Editing an antibody Fv against a Streptococcus parauberis protein

The starting design was an antibody Fv, with heavy (H:) and light (L:) variable domains, modelled against a conserved domain protein from Streptococcus parauberis. All structures and outcomes below are model predictions that no experiment has checked.

Target sequence: MKREKIPSQLVESIGWENEIVEIQFLNGYIHRFQDIPKIYFDELMLNITDEKIHDFATNNAGSRVRKERR

Starting design: VH: EVQLVESGGGLVQPGGSLRLSCVASGLTISDYAMSWVRQAPGKGLEWVSAITARGGDTYYSDSVKGRFTISRDSSMNTLYLQMDSLRVEDTAVYFCARDPRVSDSEEDLFTENFDYWGQGTLVTVSS VL: QSVVTQPPSVSAAPGQKVTISCSGGSFNVIILHVSWYQQLPGTAPKLLIYDNSNRPSGIPDRFSGSKSGTSATLDITGLQTGDEADYYCGTMLILADTVVFGGGTKLTVL

Here is the predicted structure of the unmutated complex.
């Protein structure tokens, strides 16, 4: 999955593919959120803020996938 | 039957050292992330340290960073906690705990899920 | 203060229901998964709930967990005197690479 780098105090990058959102946090953890329609991803990315990222991550069921070095 | 048995606790003076052991049976310890969790007398749980499966990355709470070292010996199926520069506030029962799911998914993972716990070993740091 | 907050005590009569909360209070606390533990007097903690709402094998369905935003709850129905224990929530602070527990909730069955 390709992820887009964003300016954030929480995350390095966010991506979407096949109704999956991946969030890479600044410390390298990758979390996957299943069953996310493209419209919800587009809403997240529109005028993105750390508050929107926090709300998305806390309100959707995600799984810890891996930790990547930056 | 999964069992975790801690040992190595005791009375030690401030500035001293102890090494805790946690011997596992019914599981291969390197297949799982493992944690140490402590509980001061009459107080709540405090997470101390974790070691991830296979790769063996280590993590520490701020209260013990630089003083404690988590490790394991796969041939002995044993988890260790080396505690140096002990302080009175380190007085607690120390539990080892298994994190059930990190193998084969991703390296460097540990979680807040602890499905098996040992009975604990008491460390008393006192003059 | 504590990163996650629990009430210090709750009580109810046998057969009743209690709810124990576990709340993150700050913007930089990302709570994705909450585990719940029961600690009977003089014993090691026992996992009741993992990943917010899942019960390990052997945990009766009168124990249930849920999460909404930064707040998680443990519900215990059909209270029994054997449920008197301390209850802890635990969560990983992802950005800090640490696990934190709530301060614990003492359940008294009257």
């Amino acid at each position: 999955m390709k992820r887009e780098k964003i300016p954030s105090q929480l995350v390095e990058s966010i991506g979407w593919e096949n109704e999956i959102v991946e969030i890479q946090f600044l410390n390298g953890y990758i979390h996957r959120f299943q069953d996310i329609p493209k419209i919800y991803f587009d809403e997240l990315m529109l005028n993105i803020t750390d508050e929107k990222i926090h709300d998305f991550a806390t309100n959707n069921a995600g799984s810890r996938v891996r930790k990547e070095r930056r | 039957e999964v069992q975790l048995v801690e040992s190595g606790g005791g009375l030690v003076q401030p500035g001293g050292s102890l090494r805790l052991s946690c011997v596992a049976s019914g599981l291969t310890i390197s297949d799982y992330a493992m944690s140490w969790v402590r509980q001061a007398p009459g107080k709540g749980l405090e997470w101390v340290s974790a070691i991830t499966a296979r790769g063996g990355d280590t993590y520490y709470s701020d209260s013990v960073k630089g003083r404690f070292t988590i490790s394991r010996d796969s041939s002995m199926n044993t988890l260790y906690l080396q505690m140096d520069s002990l302080r009175v506030e380190d007085t607690a029962v120390y539990f080892c705990a298994r994190d059930p799911r990190v193998s084969d998914s991703e390296e460097d993972l540990f979680t807040e899920n602890f499905d098996y716990w040992g009975q604990g070993t008491l460390v008393t740091v006192s003059s | 203060q504590s990163v996650v907050t629990q009430p210090p005590s709750v009580s109810a009569a046998p057969g009743q229901k209690v709810t124990i909360s576990c709340s993150g209070g700050s913007f930089n606390v990302i709570i994705l998964h909450v585990s719940w533990y029961q600690q009977l007097p003089g014993t090691a903690p026992k996992l009741l709930i993992y990943d917010n709402s899942n019960r390990p094998s052997g945990i009766p369905d009168r124990f249930s967990g849920s999460k909404s935003g930064t707040s998680a709850t443990l519900d215990i129905t059909g209270l029994q005197t054997g449920d008197e224990a301390d209850y802890y929530c635990g969560t990983m602070l992802i950005l800090a690479d640490t696990v934190v527990f709530g301060g614990g909730t003492k359940l008294t069955v009257l």

Numbering runs sequentially along each chain, and residues without a prefix belong to the target. The light chain supplied most of the nonpolar contact: CDR-L3 lay on the strand residues Phe25, Tyr29 and His31, while CDR-L1 reached a helix around His54. Acidic side chains met basic ones, with H:Glu112 on Arg64, L:Asp97 on Lys67, and H:Asp57 and H:Asp108 on Arg69. Each mutant was compared with the best design so far, called the template.

The first mutant, H:L109Y with L:M92L, was predicted to be harmless but no improvement. In CDR-H3, H:Tyr109 kept leucine's contacts with Tyr29, Arg64 and Arg66 and added Lys67, whereas L:Leu92 only grazed Tyr29, against which methionine had rested. Gains and losses may have cancelled, and the template stayed.

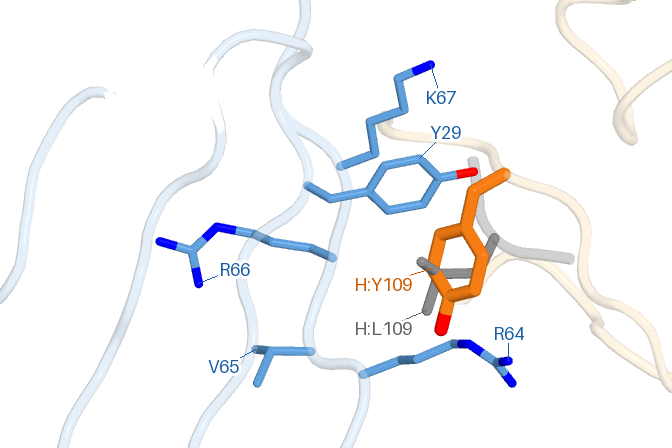
H:L109Y beside Tyr29 and Arg64 to Lys67, with the old side chain gray, the new one orange and target residues blue. Only one of the repeated predictions is pictured each time, with dashes for its possible hydrogen bonds; a bond that most other predictions lack is treated as absent in the text.

The combination of H:F110I, L:M92F and L:A96K outperformed the template in silico and replaced it. L:Phe92 lay against Tyr29 as methionine had, and L:Asp97 now leaned on that ring too. H:Ile110 gave up phenylalanine's faint contacts, and L:Lys96 merely brushed Asn27. Pairing aromatic rings may have helped, but no edit was tested alone.

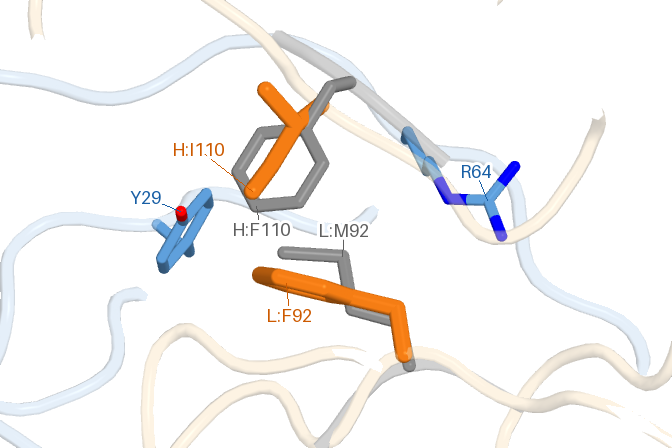
L:M92F and H:F110I with Tyr29 and Arg64.

L:L95K with L:D97P was disfavored by the calculation and dropped. In CDR-L3, L:Leu95 had rested on Phe25, and L:Asp97 had hydrogen-bonded to Tyr29 and paired with Lys67. The mutant could not be placed reliably. Lysine suits an aromatic surface less well than leucine, and proline cannot form a salt bridge, so either could have been responsible.

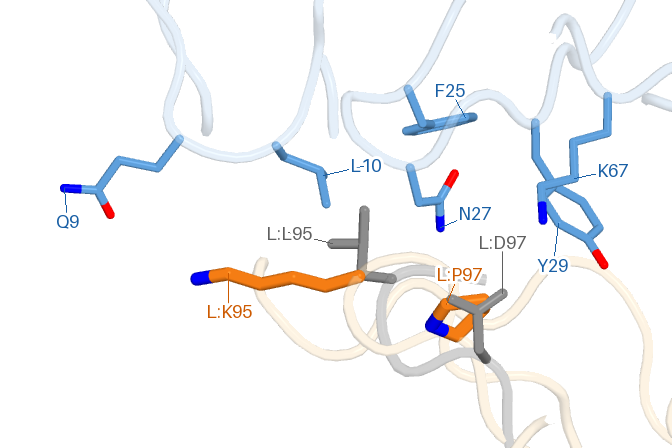
L:D97P and L:L95K with Leu10, Phe25, Asn27, Tyr29 and Lys67.

The single edit L:H33N was predicted to stabilize the complex and was kept. This CDR-L1 histidine had engaged both the Gly62 backbone and Arg64; asparagine retained only the Gly62 hydrogen bond. Other contacts with Arg64 and Lys67 lapsed, but H:Glu106 gained salt bridges to Arg32 and Arg66 and a backbone bond to Val65. The smaller side chain may have let CDR-H3 settle differently.

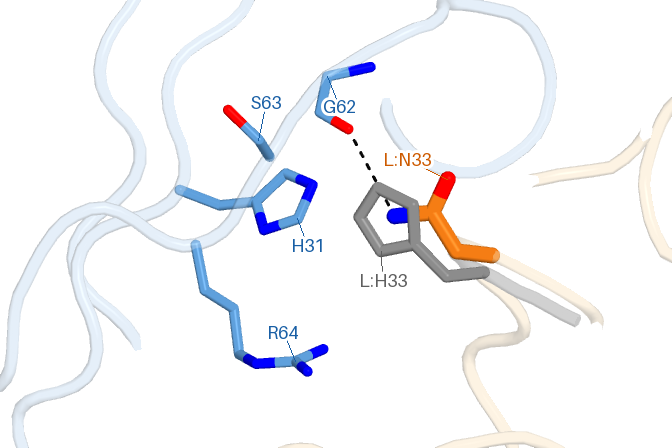
L:H33N with His31, Gly62, Ser63 and Arg64.

Together, L:F27Y, L:L32I and L:D97S underperformed badly in silico and were discarded. The original residues had touched Asp50, the His31–Ala57 pair and the Tyr29–Lys67 pair, respectively. No dependable binding geometry emerged. The first two changes look conservative, while serine removed a charge, but their effects could not be separated.

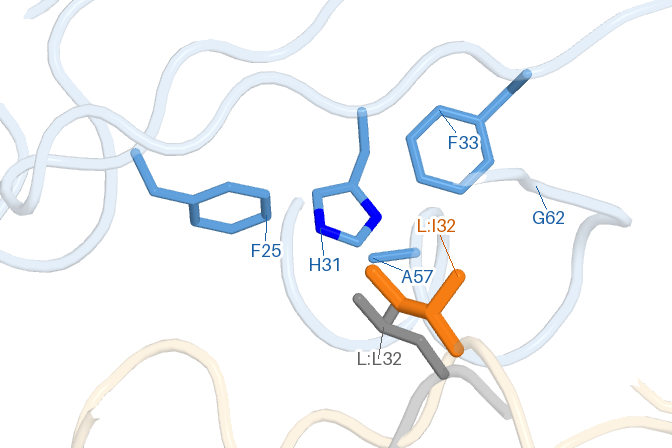
L:L32I with Phe25, His31, Phe33 and Ala57.

L:D97L alone was computed to be strongly unfavorable and was rejected. Leucine lay against Asn27 and Tyr29 but could reproduce neither aspartate's hydrogen bond to Tyr29 nor its salt bridge to Lys67. H:Glu106 also lost its recent contacts. Despite extra packing by CDR-L1, the result suggested that position 97 needed its carboxylate, consistent with the proline and serine mutants.

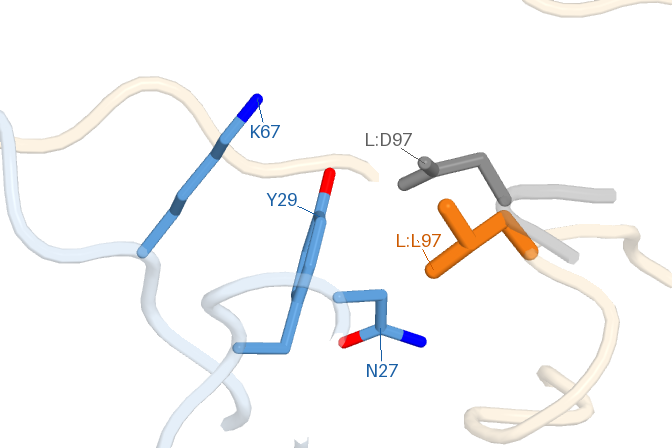
L:D97L with Asn27, Tyr29 and Lys67.

The calculation favored H:E107N with L:N28T, which became the template. H:Glu107 had lain along Arg66 and bonded to the Lys67 backbone; asparagine hydrogen-bonded to the backbone of Val65, Arg66 and Lys67. An amide both donates and accepts hydrogen bonds, which plausibly suited this strand. L:Phe27 also regained His54, although H:Glu106 let go of Arg32 and Val65. Neither residue at L:28 made lasting contact, but a contribution there could not be excluded.

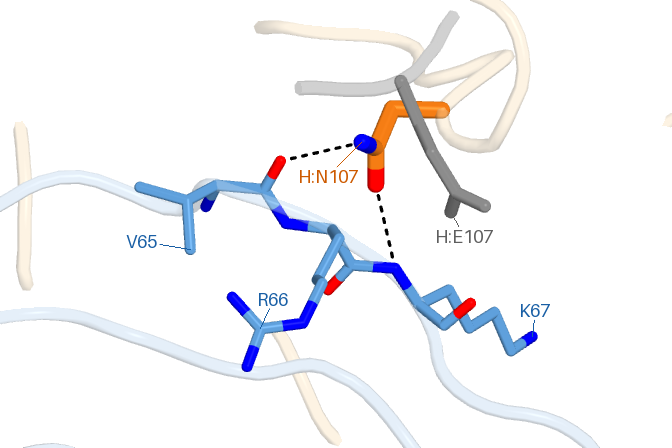
H:E107N with Val65, Arg66 and Lys67.

H:R101Y was predicted to be harmful and was not kept. The CDR-H3 arginine had only skimmed Arg64 and Val65, and tyrosine made no persistent contact. So small a change at the interface did not explain the result.

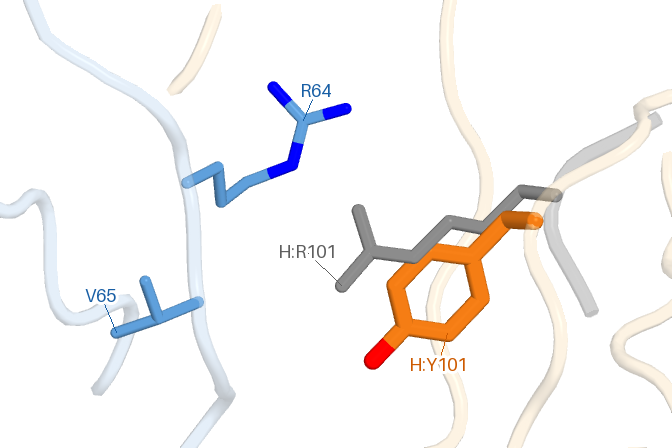
H:R101Y with Arg64 and Val65.

L:V29N was predicted to be helpful and was carried forward. Valine's backbone had hydrogen-bonded to His54, whereas asparagine had no stable target contact. Instead, the L:Ser26 backbone took over that bond and L:Ile30 settled against His54. The benefit therefore seemed indirect, arising from an adjustment of CDR-L1.

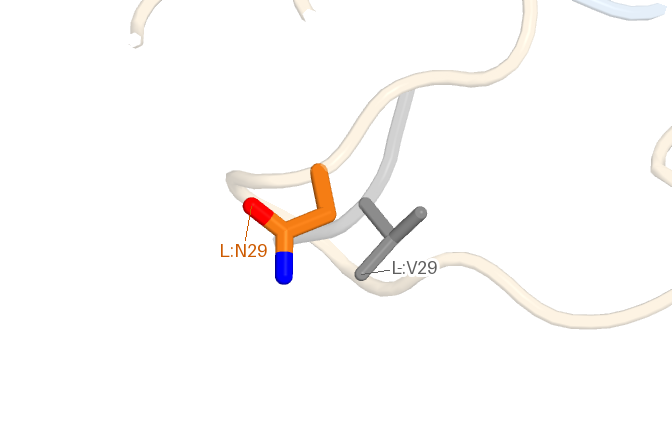
Close-up of L:V29N, with no target residue near enough to be drawn.

H:L109E with L:L32Y was heavily disfavored by the calculation, and the template stood. H:Leu109 had spanned Tyr29 and Arg64 to Arg66, but glutamate touched only Arg64 and formed no salt bridge. L:Tyr32 added Phe25 and Phe33 to leucine's contacts with His31 and Ala57. Lost packing at H:109 or crowding at L:32 might have been the cause.

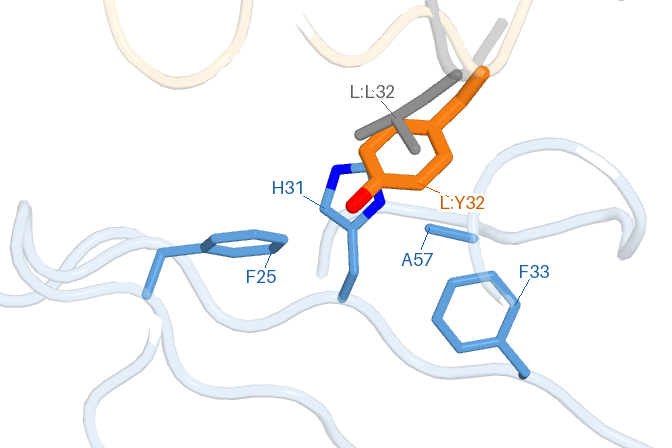
L:L32Y with Phe25, His31, Phe33 and Ala57.

The pair H:D99G and L:F27I was computed to be favorable and was adopted. L:Phe27 by then barely reached the helix, whereas isoleucine sat against Asp50, Glu51 and His54, perhaps because a compact side chain fitted better. H:99 had no steady target contact in either form, yet glycine may have altered CDR-H3, where H:Arg101 lost a bond to the Arg64 backbone and H:Leu109 left Tyr29. The credit could not be divided.

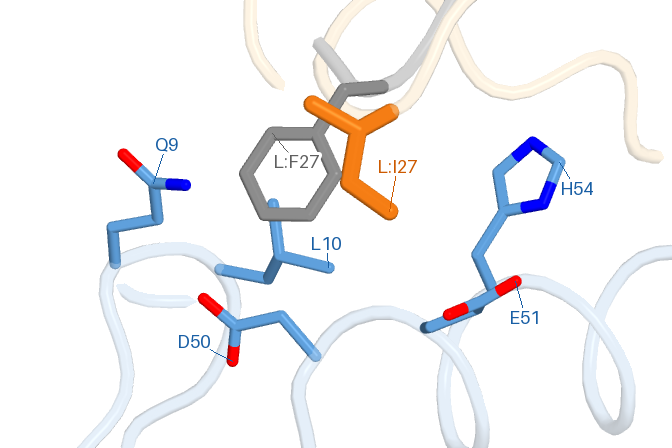
L:F27I with Leu10, Asp50, Glu51 and His54.

H:L109Y returned alongside L:L95W and was predicted to destabilize the complex greatly, so neither edit was kept. H:Tyr109 bonded to the Arg64 backbone but lost leucine's hold on Val65 to Lys67. L:Trp95 kept Leu10 but exchanged Phe25 for Asn27. The earlier tolerance of tyrosine cast suspicion on the bulky tryptophan, although the template had since changed.

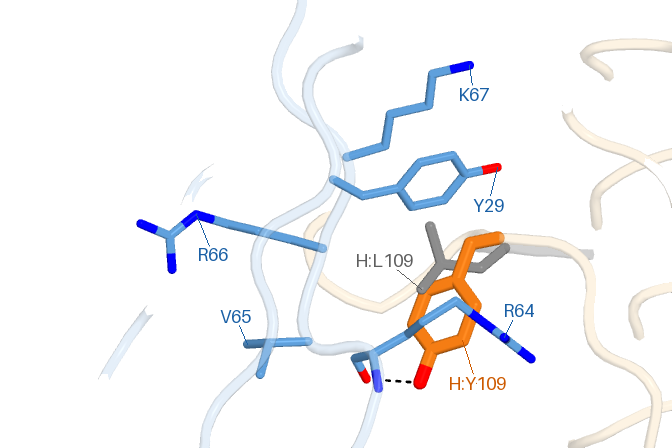
H:L109Y with Tyr29 and Arg64 to Lys67.

The mutant carrying H:E106Y, H:E112K and L:I27L fell far below the template in silico and was set aside. H:Glu106 had been only marginally engaged, L:Ile27 had lain on the helix, and H:Glu112 had paired with Arg64. The modelled placement was too uncertain to interpret. Repulsion between H:Lys112 and Arg64 was a plausible cause, though not an isolated one.

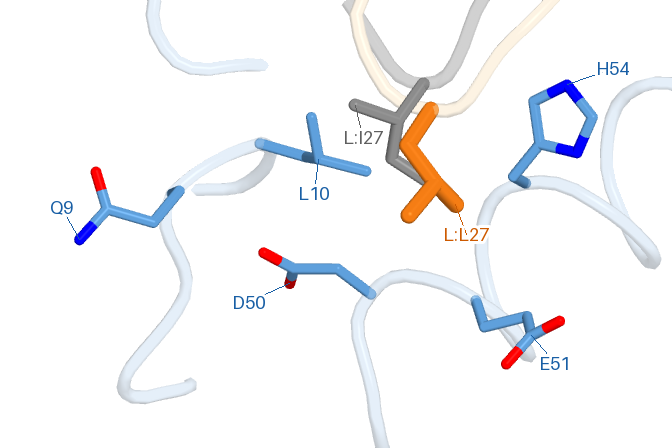
L:I27L with Leu10, Asp50, Glu51 and His54.

L:N33Q was computed to be neutral, and asparagine stayed. Glutamine made the same hydrogen bond to the Gly62 backbone, suggesting that either amide could serve.

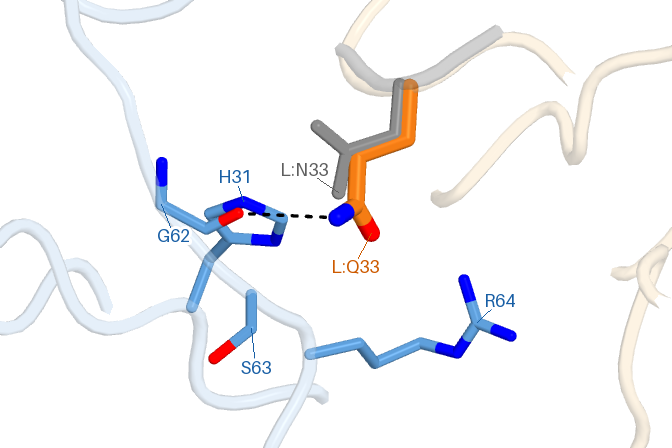
L:N33Q with His31, Gly62, Ser63 and Arg64.

L:I94K was predicted to be very harmful and was rejected. This CDR-L3 isoleucine had nestled among Phe25, Tyr29 and Arg64. Lysine kept Phe25 and the backbone bond to Asn27 and touched His31, but lost Tyr29 and Arg64. A positive charge probably fitted poorly among aromatic rings near an arginine.

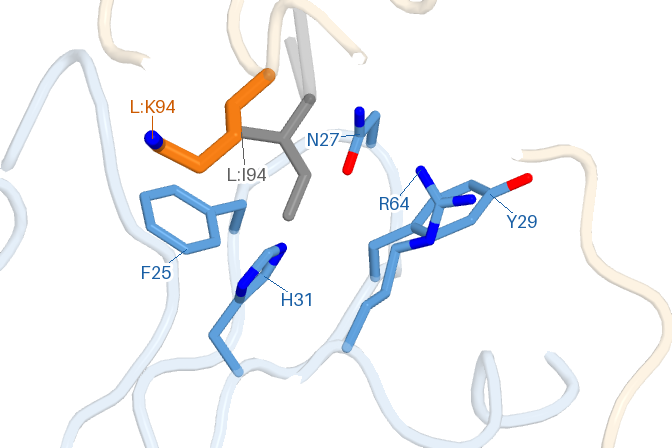
L:I94K with Phe25, Asn27, Tyr29, His31 and Arg64.

The calculation strongly disfavored L:L32P with L:I94P, and no credible arrangement of the complex was found. The edits replaced the leucine on His31 and Ala57 and the isoleucine on Phe25 and Tyr29. Proline restricts the backbone and lacks an amide hydrogen, so it may have distorted either loop or broken the bond to Asn27. The template was retained.

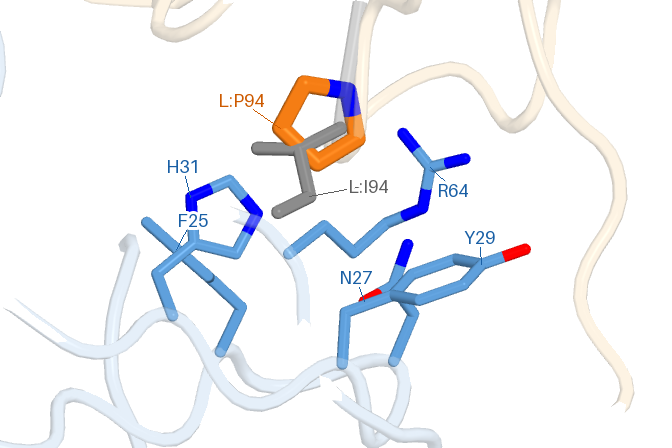
L:I94P with Phe25, Asn27, Tyr29, His31 and Arg64.

L:T28V made no appreciable difference in silico and was not adopted. Threonine and the similarly shaped valine both just grazed Leu10, so the hydroxyl appeared dispensable, although L:Ile27 slipped off Asp50.

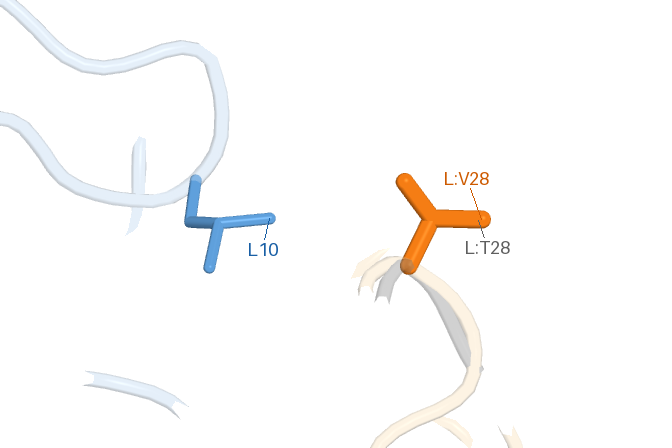
L:T28V with Leu10.

The best design overall was thus the template established by H:D99G and L:F27I, which also carried H:E107N, H:F110I, L:N28T, L:V29N, L:H33N, L:M92F and L:A96K. It was predicted to be far better than the start, with a confidently modelled interface.

Final design: VH: EVQLVESGGGLVQPGGSLRLSCVASGLTISDYAMSWVRQAPGKGLEWVSAITARGGDTYYSDSVKGRFTISRDSSMNTLYLQMDSLRVEDTAVYFCARGPRVSDSENDLITENFDYWGQGTLVTVSS VL: QSVVTQPPSVSAAPGQKVTISCSGGSITNIILNVSWYQQLPGTAPKLLIYDNSNRPSGIPDRFSGSKSGTSATLDITGLQTGDEADYYCGTFLILKDTVVFGGGTKLTVL

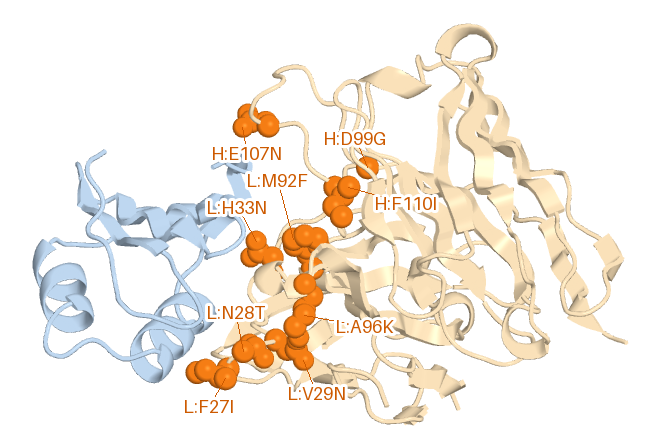
The whole final complex, with the target pale blue, the binder pale orange and side chains that differ from the start as orange spheres.

For this target, the predictions favored nonpolar side chains over Phe25, Tyr29 and His31, flanked by acidic partners for the basic residues. The clearest evidence supported isoleucine at L:94, against Phe25 and Tyr29, and aspartate at L:97, against Tyr29 and Lys67. An amide at L:33 suited the Gly62 backbone, and asparagine at L:29 seemed to help CDR-L1 meet His54. Less directly, the predictions supported leucines at L:32, L:95 and H:109, phenylalanine at L:92, isoleucines at L:27 and L:30 beside His54, and glutamate at H:112 opposite Arg64. They argued against lysine at L:94, loss of the L:97 carboxylate and tyrosine at H:101. Prolines in the contacting light-chain loops, large aromatics at L:32 or L:95, and charge reversal at H:112 were also disfavored, though only in combination with other edits.